A binder for the ribosomal silencing factor RsfS from Eubacteriales faces a mixed chemical problem. The site combines aliphatic and aromatic side chains on β-strands with loops where hydrophobic residues sit beside serines and an acidic group. A small helical protein must cover the nonpolar surface without stranding polar groups away from water.

The structures and binding outcomes described here come from computational prediction, not from experiment.

Target sequence: MSENKYLRTIVKALDDKKGNDIRVIRISEISSMCDYLVIADGSNRNQVQAMCNNVEHAMREAGAEMKNREGYANGGWILLDYYDIIIHVFSEKERSFYDLDNIWRDGELLRLGEY

Starting binder, 66 residues: SEELKELEERLKFLKELLEGSEDMYNFGIEQGMDPEISFPVKFFKYLIEDVKEEIKEVEEEIKELQ

Computed backbone of the complex, before any changes:
């Protein structure tokens, strides 16, 4: 199923900073933008930044290069672009505006052991 | 029919992914993000289009098995 060693590195880095509702979605057969979409949330903007910092550190140690990062200064919604893997990290306060938790939590997403 | 069951589960997944992607897109718009410039919003704009096309393809496959 999953051949991408970076997925486990990313999920562990998010979880080590207490990221909530970490989800991995394989979209390679749906879209050409990337192979995997990773989504997680933090309790506040500072935690979101810390989660992304830890991902960047862990990925650099694993030899991966980041293509782009957006939204870091604000921290409400940060995107990390690793070519085949796109990571979105949100603050819970920013997400309370919409009901994403019900949709993303119903098991339509790949969990770590399912990819 | 195992094929029909697998297609129905895929359709459910795709419809849930579509709804989630639309919610993310609308959230970005409500925050004032420009879908022509902001890649987080633009990403979901394009994902929505791709998921809708996949849903159409799966629905046609289901129809042909019935």
């Amino acid at each position: 199923m999953s051949e991408n060693k970076y997925l486990r590195t990313i999920v562990k880095a998010l979880d080590d900073k207490k990221g909530n509702d970490i989800r991995v979605i394989r979209i390679s057969e749906i879209s050409s933008m990337c192979d995997y979409l990773v989504i997680a949330d933090g309790s506040n903007r500072n935690q979101v930044q810390a989660m992304c910092n830890n991902v960047e550190h862990a990925m650099r140690e694993a030899g991966a290069e980041m293509k782009n990062r957006e939204g870091y200064a604000n921290g409400g919604w940060i995107l990390l672009d690793y070519y085949d893997i796109i990571i979105h990290v949100f603050s819970e306060k920013e997400r309370s505006f919409y009901d994403l938790d019900n949709i993303w939590r119903d098991g339509e997403l790949l969990r770590l052991g399912e990819y | 029919s195992e094929e029909l069951k697998e297609l129905e589960e895929r359709l459910k997944f795709l419809k849930e992914l579509l709804e989630g992607s639309e919610d993310m897109y609308n959230f970005g718009i409500e925050q004032g993000m420009d879908p022509e410039i902001s890649f987080p919003v633009k990403f979901f704009k394009y994902l929505i289009e791709d998921v809708k096309e996949e849903i159409k393809e799966v629905e046609e496959e289901i129809k042909e098995l019935q």

Each step alters the best design so far and is compared with it. Changes and headings always refer to binder positions.

## Step 1: positions 19 and 46

Glu19→Phe/Tyr46→Ile is predicted to be beneficial, and both changes are carried forward. In helix 1, Phe19 only grazes target Ile103, against which the glutamate packed. In helix 2, Ile46 keeps the tyrosine's contact with target Met33. Binder Phe27 also gains target Arg95. These contacts do not clearly explain the improvement.

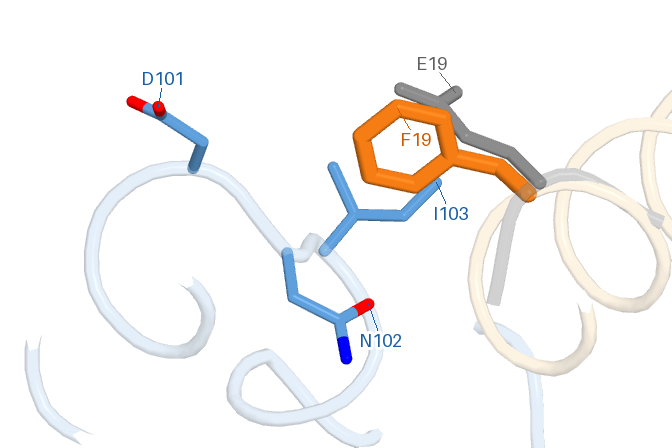
Glu19→Phe near target Asp101, Asn102 and Ile103, with the old side chain gray, the new one orange and target residues blue. Only one of the repeated predictions is pictured each time, with dashes for its possible hydrogen bonds; the description keeps to bonds found in a majority of the models.

## Step 2: positions 27, 38 and 39

With Phe27→Leu/Ser38→Gln/Phe39→Met, predicted binding is greatly reduced. The variant has no reliable pose. Previously, Phe27 lay against target Trp77, Glu94 and Arg95, and Phe39 against target Glu70 and Leu79, while loop residue Ser38 had no steady partner. Losing two rings together may remove too much packing surface.

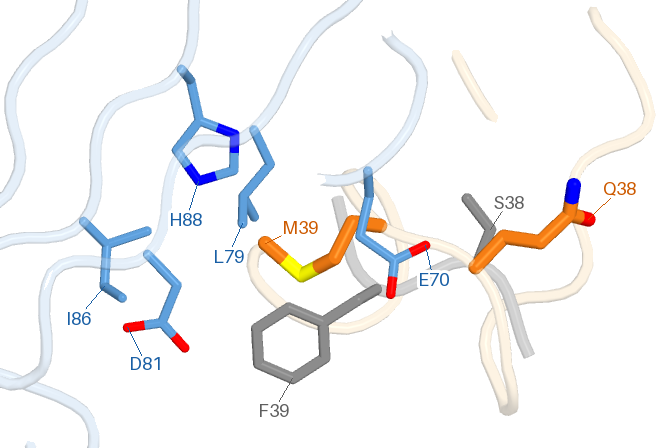
Phe39→Met and Ser38→Gln, overlaid on the earlier pose, near target Glu70, Leu79 and His88.

## Step 3: positions 17, 47 and 50

Leu17→Ile/Leu47→Met/Asp50→Asn ranks far worse. No convincing complex emerges. Leu17 had packed on target Trp104, Leu47 had brushed the target around Met33, and Asp50 had hydrogen-bonded to target Ser31. Even conservative changes alter branching or charge, though the one responsible here is unknown.

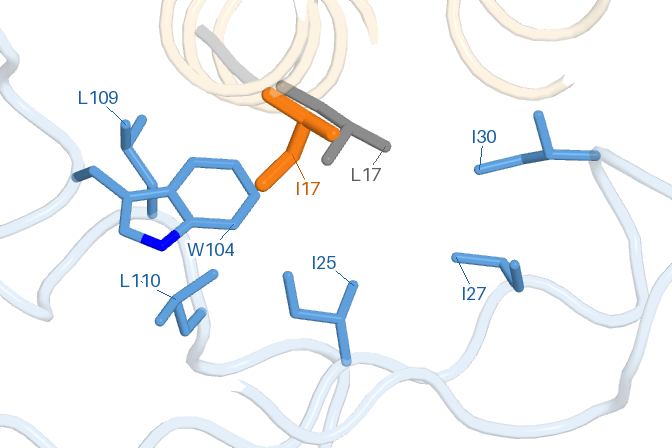
Leu17→Ile, overlaid on the earlier pose, near target Ile25, Ile27 and Trp104.

## Step 4: positions 10 and 50

Arg10→Phe/Asp50→Glu underperforms badly in silico. Phe10, like the arginine, only skims target Glu29 and Ile30. Glu50 retains the hydrogen bond to target Ser31 but no longer packs on target Ile30, and binder Asp23 loses target Tyr98. These small differences hardly account for so large a drop.

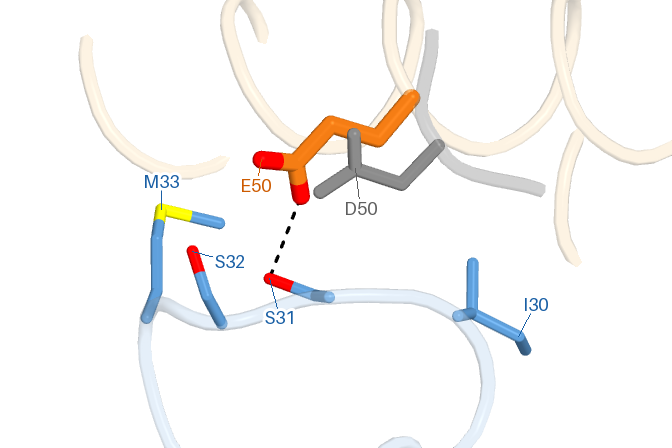
Asp50→Glu beside target Ile30, Ser31 and Ser32.

## Step 5: positions 21, 43 and 44

Predicted binding is much weaker with Ser21→Gln/Phe43→Leu/Phe44→Met. The binder cannot be placed with confidence. Ser21 was marginal, near target Trp104. Phe43, however, sat among target Met33, Cys34, Leu37, Ile86 and His88, and Phe44 against target Trp77 and His88. Aliphatic replacements probably fill this space less well than flat rings.

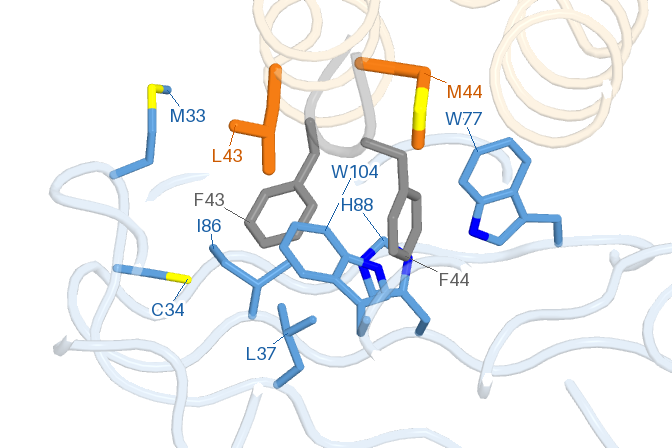
Phe43→Leu and Phe44→Met among target Met33, Leu37, Trp77 and His88.

## Step 6: positions 16 and 44

Glu16→Leu/Phe44→Leu is predicted to be strongly deleterious. Position 16 moves from target Ile103 to Gly107. Leu44 keeps target Trp77 but loses His88, while binder Phe27 gains target Phe90. Leucine may be too short to span the two target rings, although the change at 16 could contribute.

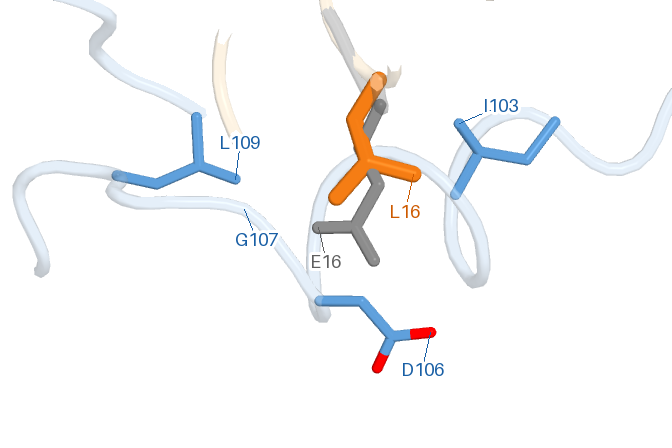
Glu16→Leu near target Ile103, Asp106 and Gly107.

## Step 7: positions 17, 19 and 47

Leu17→Ile/Phe19→Val/Leu47→Gln sharply reduces predicted binding. Its pose is uncertain. Leu17 had met target Trp104, and Phe19 had lightly touched target Ile103. Isoleucine and valine are β-branched and less suited to helices than leucine, and Gln47 would bring an amide near target Ile27, Met33 and Leu37. Either effect could matter.

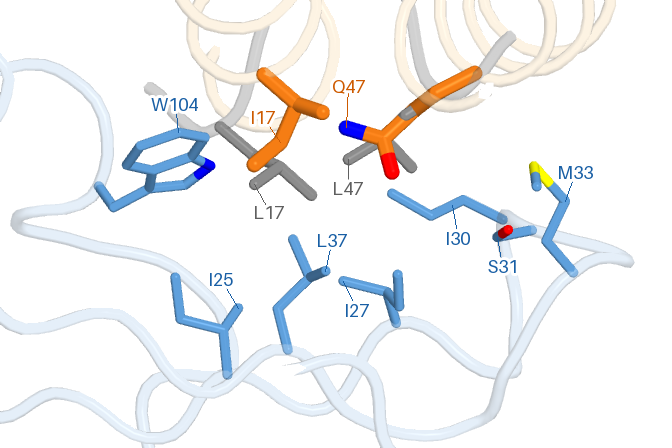
Leu17→Ile and Leu47→Gln near target Ile27, Met33, Leu37 and Trp104.

## Step 8: positions 27 and 44

Phe27→Tyr/Phe44→Met ranks much worse. Tyr27 keeps target Trp77 and Glu94, exchanging Arg95 for Phe90. Met44 retains target Trp77 and His88, and binder Met24 gains target His88 and Trp104. The contacts offer no clear explanation; a flexible methionine may reach the same partners as a ring yet fit them less well.

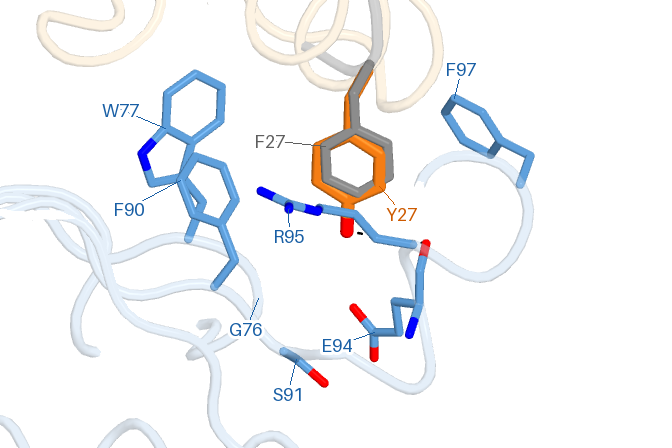
Phe27→Tyr near target Trp77, Phe90, Glu94 and Arg95.

## Step 9: positions 33 and 43

For Met33→Gln/Phe43→Tyr, predicted binding is far weaker. The binder adopts a different pose. Its loop residue 33 loses target Trp77, and Tyr43 leaves target Met33, Cys34, Leu37 and Ile86 for Trp77 and Leu79, keeping His88. Both changes add polarity, and the hydroxyl may be hard to accommodate in the largely nonpolar pocket.

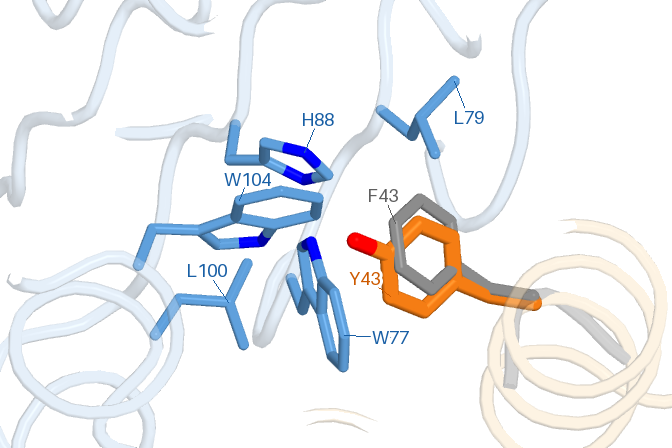
Phe43→Tyr, with the old binder overlaid on the new pose, near target Trp77, Leu79 and His88.

## Step 10: positions 37, 39 and 50

Ile37→Thr/Phe39→Met/Asp50→Glu improves predicted binding, so all three changes are kept. Loop residue 37, formerly without a steady partner, now grazes target Glu70. Met39 gives up target Leu79 but packs on Glu70 and hydrogen-bonds to it through its own backbone. Glu50 trades packing on target Ile30 for hydrogen bonds to the side chain and backbone of Ser32, while keeping Ser31. Binder Asp23 again loses target Tyr98.

The longer carboxylate plausibly suits the serine loop. Yet Met39 and Glu50 each appeared in a poor variant earlier, so their value seems to depend on context.

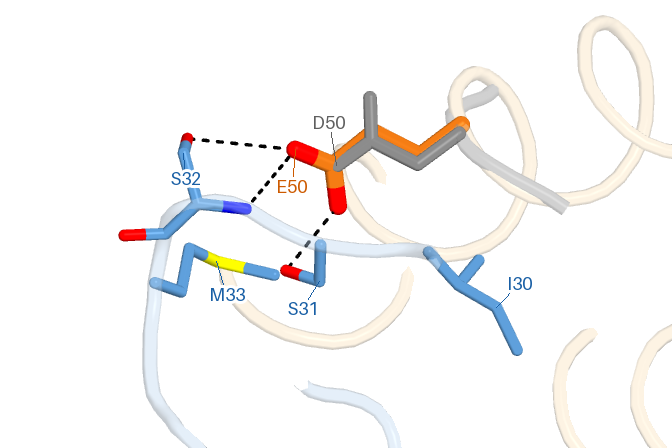
Asp50→Glu alongside target Ser31, Ser32 and Met33.

## Step 11: positions 37, 40 and 44

Thr37→Asp/Pro40→Ile/Phe44→Lys is predicted to be highly deleterious. No dependable pose remains. Pro40 had rested on target Glu70 and Trp77, and Phe44 on target Leu37, Trp77 and His88. Lysine would put a charge into that packing, while Asp37 could repel target Glu70, which the threonine approached.

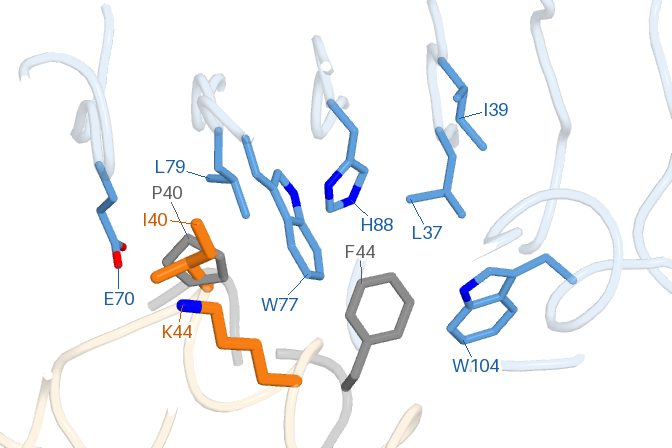
Pro40→Ile and Phe44→Lys near target Leu37, Glu70, Trp77 and His88.

## Step 12: positions 43 and 46

Phe43→Ala/Ile46→Leu falls far behind in silico. Leu46 preserves the contact with target Met33. Ala43 only brushes target Met33, Leu79 and His88, losing Cys34, Leu37 and Ile86. The likeliest cause is the emptied pocket, since a methyl group cannot replace a ring's volume.

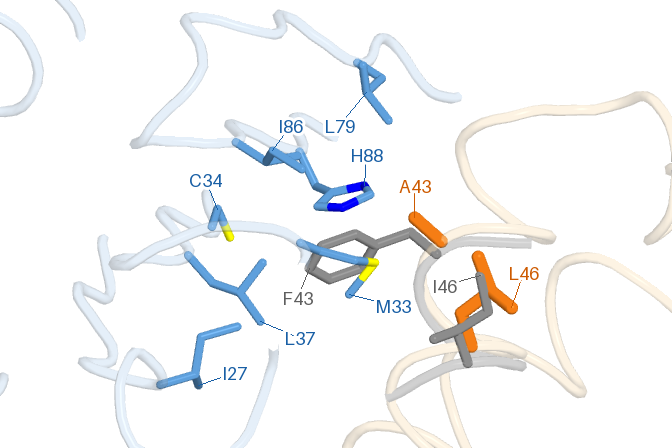
Phe43→Ala and Ile46→Leu near target Met33, Cys34, Leu37 and Ile86.

## Step 13: positions 16, 24 and 47

Glu16→Lys/Met24→Leu/Leu47→Ile weakens predicted binding considerably. Lys16 stays on target Ile103 and removes a like-charge pairing with target Asp106. Ile47 packs more closely on target Met33, and binder Asp23 gains a salt bridge to target Arg95. Leu24 keeps target Phe90 but swaps Trp77 and Phe97 for Arg95 and Leu100. Losing methionine's fit against these rings may outweigh the apparent gains.

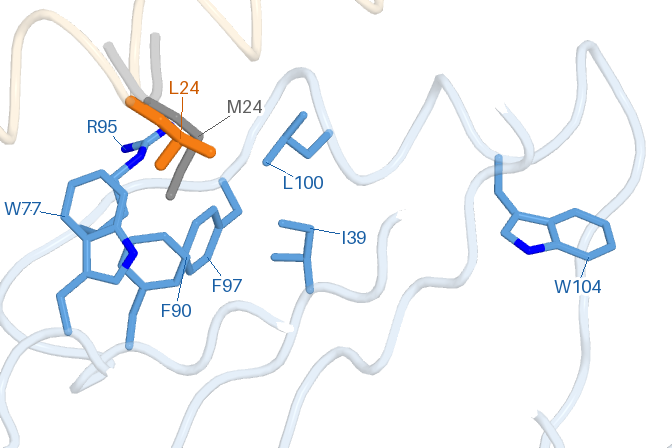
Met24→Leu among target Trp77, Phe90, Arg95, Phe97 and Leu100.

## Step 14: positions 16, 38 and 54

Glu16→Gln/Ser38→Leu/Glu54→Gln ranks far lower. The complex is not confidently modelled. Glu16 had packed on target Ile103 near Asp106, while Ser38 and Glu54 only skirted target Glu70 and Glu29, respectively. Removing acids near other acids might be expected to help, so these contacts leave the result unexplained.

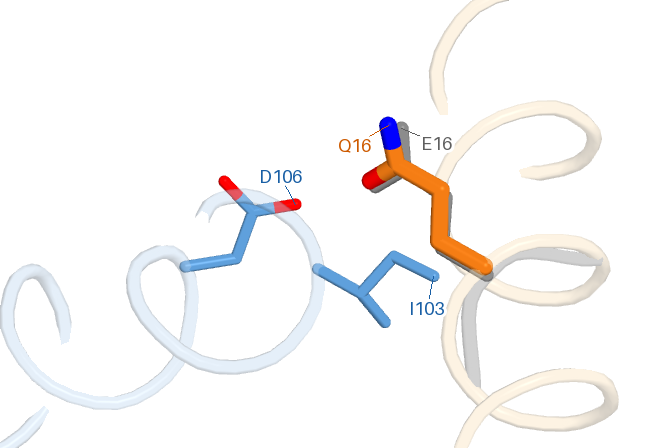
Glu16→Gln, overlaid on the earlier pose, near target Ile103 and Asp106.

## Step 15: positions 40 and 50

Predicted binding drops steeply with Pro40→Asp/Glu50→Asp. There is no trustworthy pose. Asp40 would place a negative charge where proline packed on target Glu70 and Trp77. Shortening Glu50 may also forfeit the bonds to target Ser32, but earlier designs accommodated Asp50, making position 40 the stronger suspect.

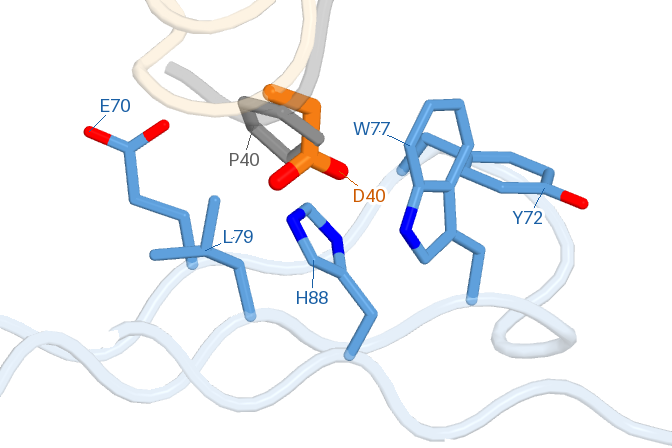
Pro40→Asp near target Glu70, Trp77 and Leu79.

## Step 16: positions 10, 14 and 54

Arg10→Phe/Leu14→Ala/Glu54→Val outperforms the best design so far in silico and replaces it. Phe10 packs on target Glu29 and Ile30, which arginine only grazed. Ala14 largely withdraws from target Ile30, while Val54 packs there in place of the glutamate's slight contact with Glu29. Binder Val51 also gains target Ile30, and binder Leu17 gains target Ile27.

Shrinking residue 14 may let a hydrophobic cluster close around target Ile30. That would fit step 4, where Phe10 made little contact with Leu14 still present, though no change is tested alone.

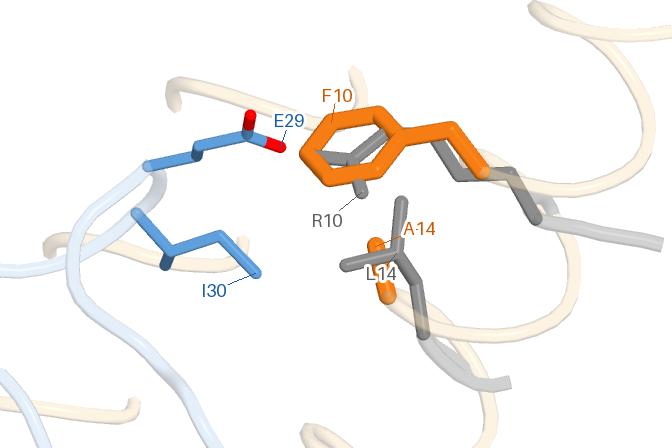
Arg10→Phe and Leu14→Ala beside target Glu29 and Ile30.

## Step 17: positions 17 and 40

With Leu17→Phe/Pro40→Ala, predicted binding is markedly reduced. Phe17 keeps target Ile27 and adds Ile25, Ile30, Leu37, Tyr98 and Leu100. Ala40 keeps target Trp77, gains Leu79, and replaces packing on Glu70 with a backbone hydrogen bond. Binder Met39 gains target Asn68, but binder Val41 loses target Trp77. More contact need not mean better fit: the ring may crowd the interface, or proline's rigidity may be missed.

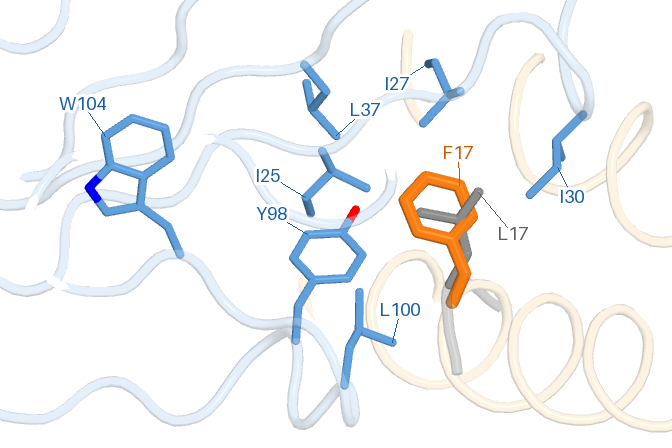
Leu17→Phe among target Ile25, Ile27, Ile30, Leu37, Tyr98 and Leu100.

## Step 18: positions 16, 17 and 51

Glu16→Lys/Leu17→Asn/Val51→Ala underperforms by a wide margin in silico. Where Glu16 had no steady partner, Lys16 packs on target Ile103, hydrogen-bonds through its backbone to Trp104 and forms a salt bridge with Asp106. However, Asn17 shifts from target Ile27 to Ile30, Ala51 scarcely reaches target Ile30, and binder Val41 loses target Trp77. The new polar contacts apparently cannot offset thinner hydrophobic packing.

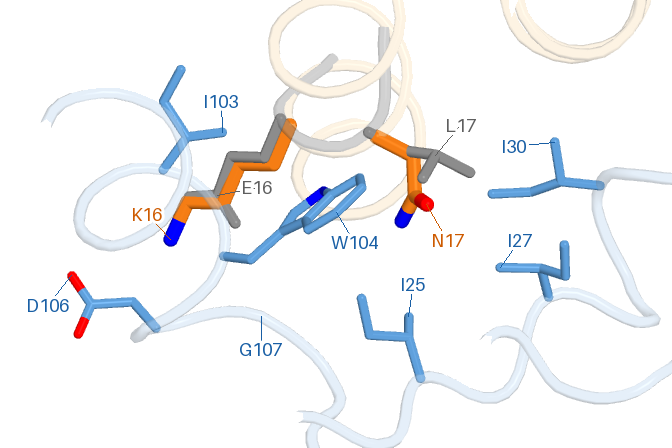
Leu17→Asn and Glu16→Lys near target Ile27, Ile30, Trp104 and Asp106.

## Step 19: positions 17, 27 and 54

Leu17→Gly/Phe27→Trp/Val54→Leu is predicted to be severely deleterious. The binder finds no well-defined placement. Glycine removes the side chain that met target Ile27 and tends to destabilize helices. Trp27 and Leu54 add bulk where the smaller residues packed on target Trp77 and Ile30, respectively, and may not fit.

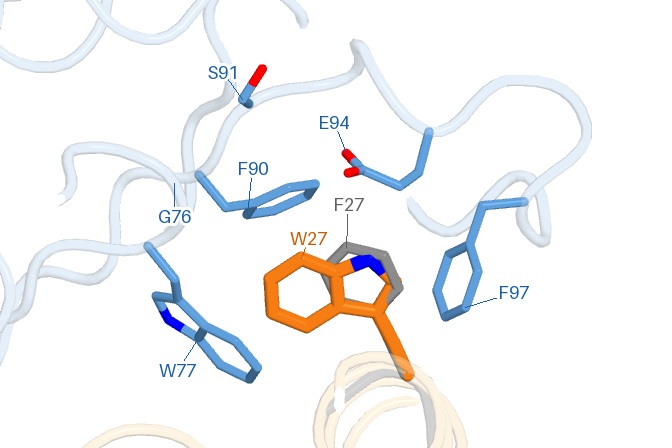
Phe27→Trp, overlaid on the earlier pose, near target Trp77, Phe90 and Phe97.

## What the predictions favor

The best design overall comes from step 16 and includes the changes from steps 1 and 10. It ranks far better than the start, with a confidently predicted interface.

Final binder: SEELKELEEFLKFAKELLFGSEDMYNFGIEQGMDPETSMPVKFFKILIEEVKEVIKEVEEEIKELQ

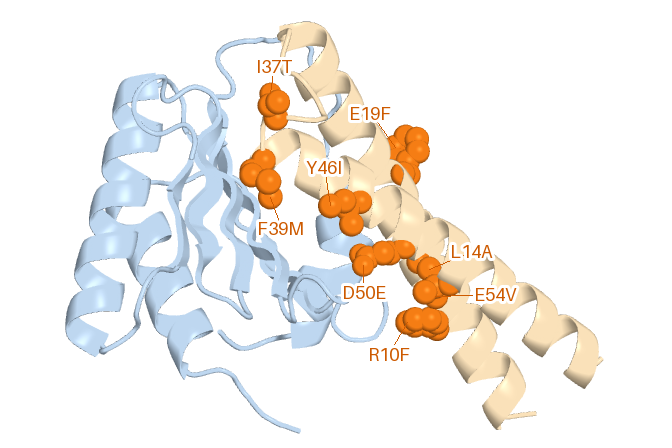
The final complex, with the target pale blue, the binder pale orange and side chains that differ from the start as orange spheres.

Because changes always come in groups, preferences at single positions remain inferences. At the core, the predictions favor binder Phe43 in the pocket of target Met33, Cys34, Leu37, Ile86 and His88, and binder Phe44 against target Leu37, Trp77 and His88. Target Trp77 is further covered by nonpolar binder residues Met24, Phe27, Met33, Pro40 and Val41.

The target's isoleucines call for hydrophobic side chains of matched size: binder Phe10, Phe13, Val51 and Val54 around Ile30, with a small Ala14 nearby, and binder Leu17 on Ile27. Binder Ile46 and Leu47 cover target Met33. The favored polar anchors are binder Glu50 at target Ser31 and Ser32, and the backbone of binder Met39 at target Glu70.

The predictions argue against shrinking the core rings, adding polarity or charge at binder positions 40, 43 and 44, or replacing binder Leu17 and Phe27 with either larger or smaller residues. They also disfavor giving up well-fitted hydrophobic packing for a peripheral salt bridge.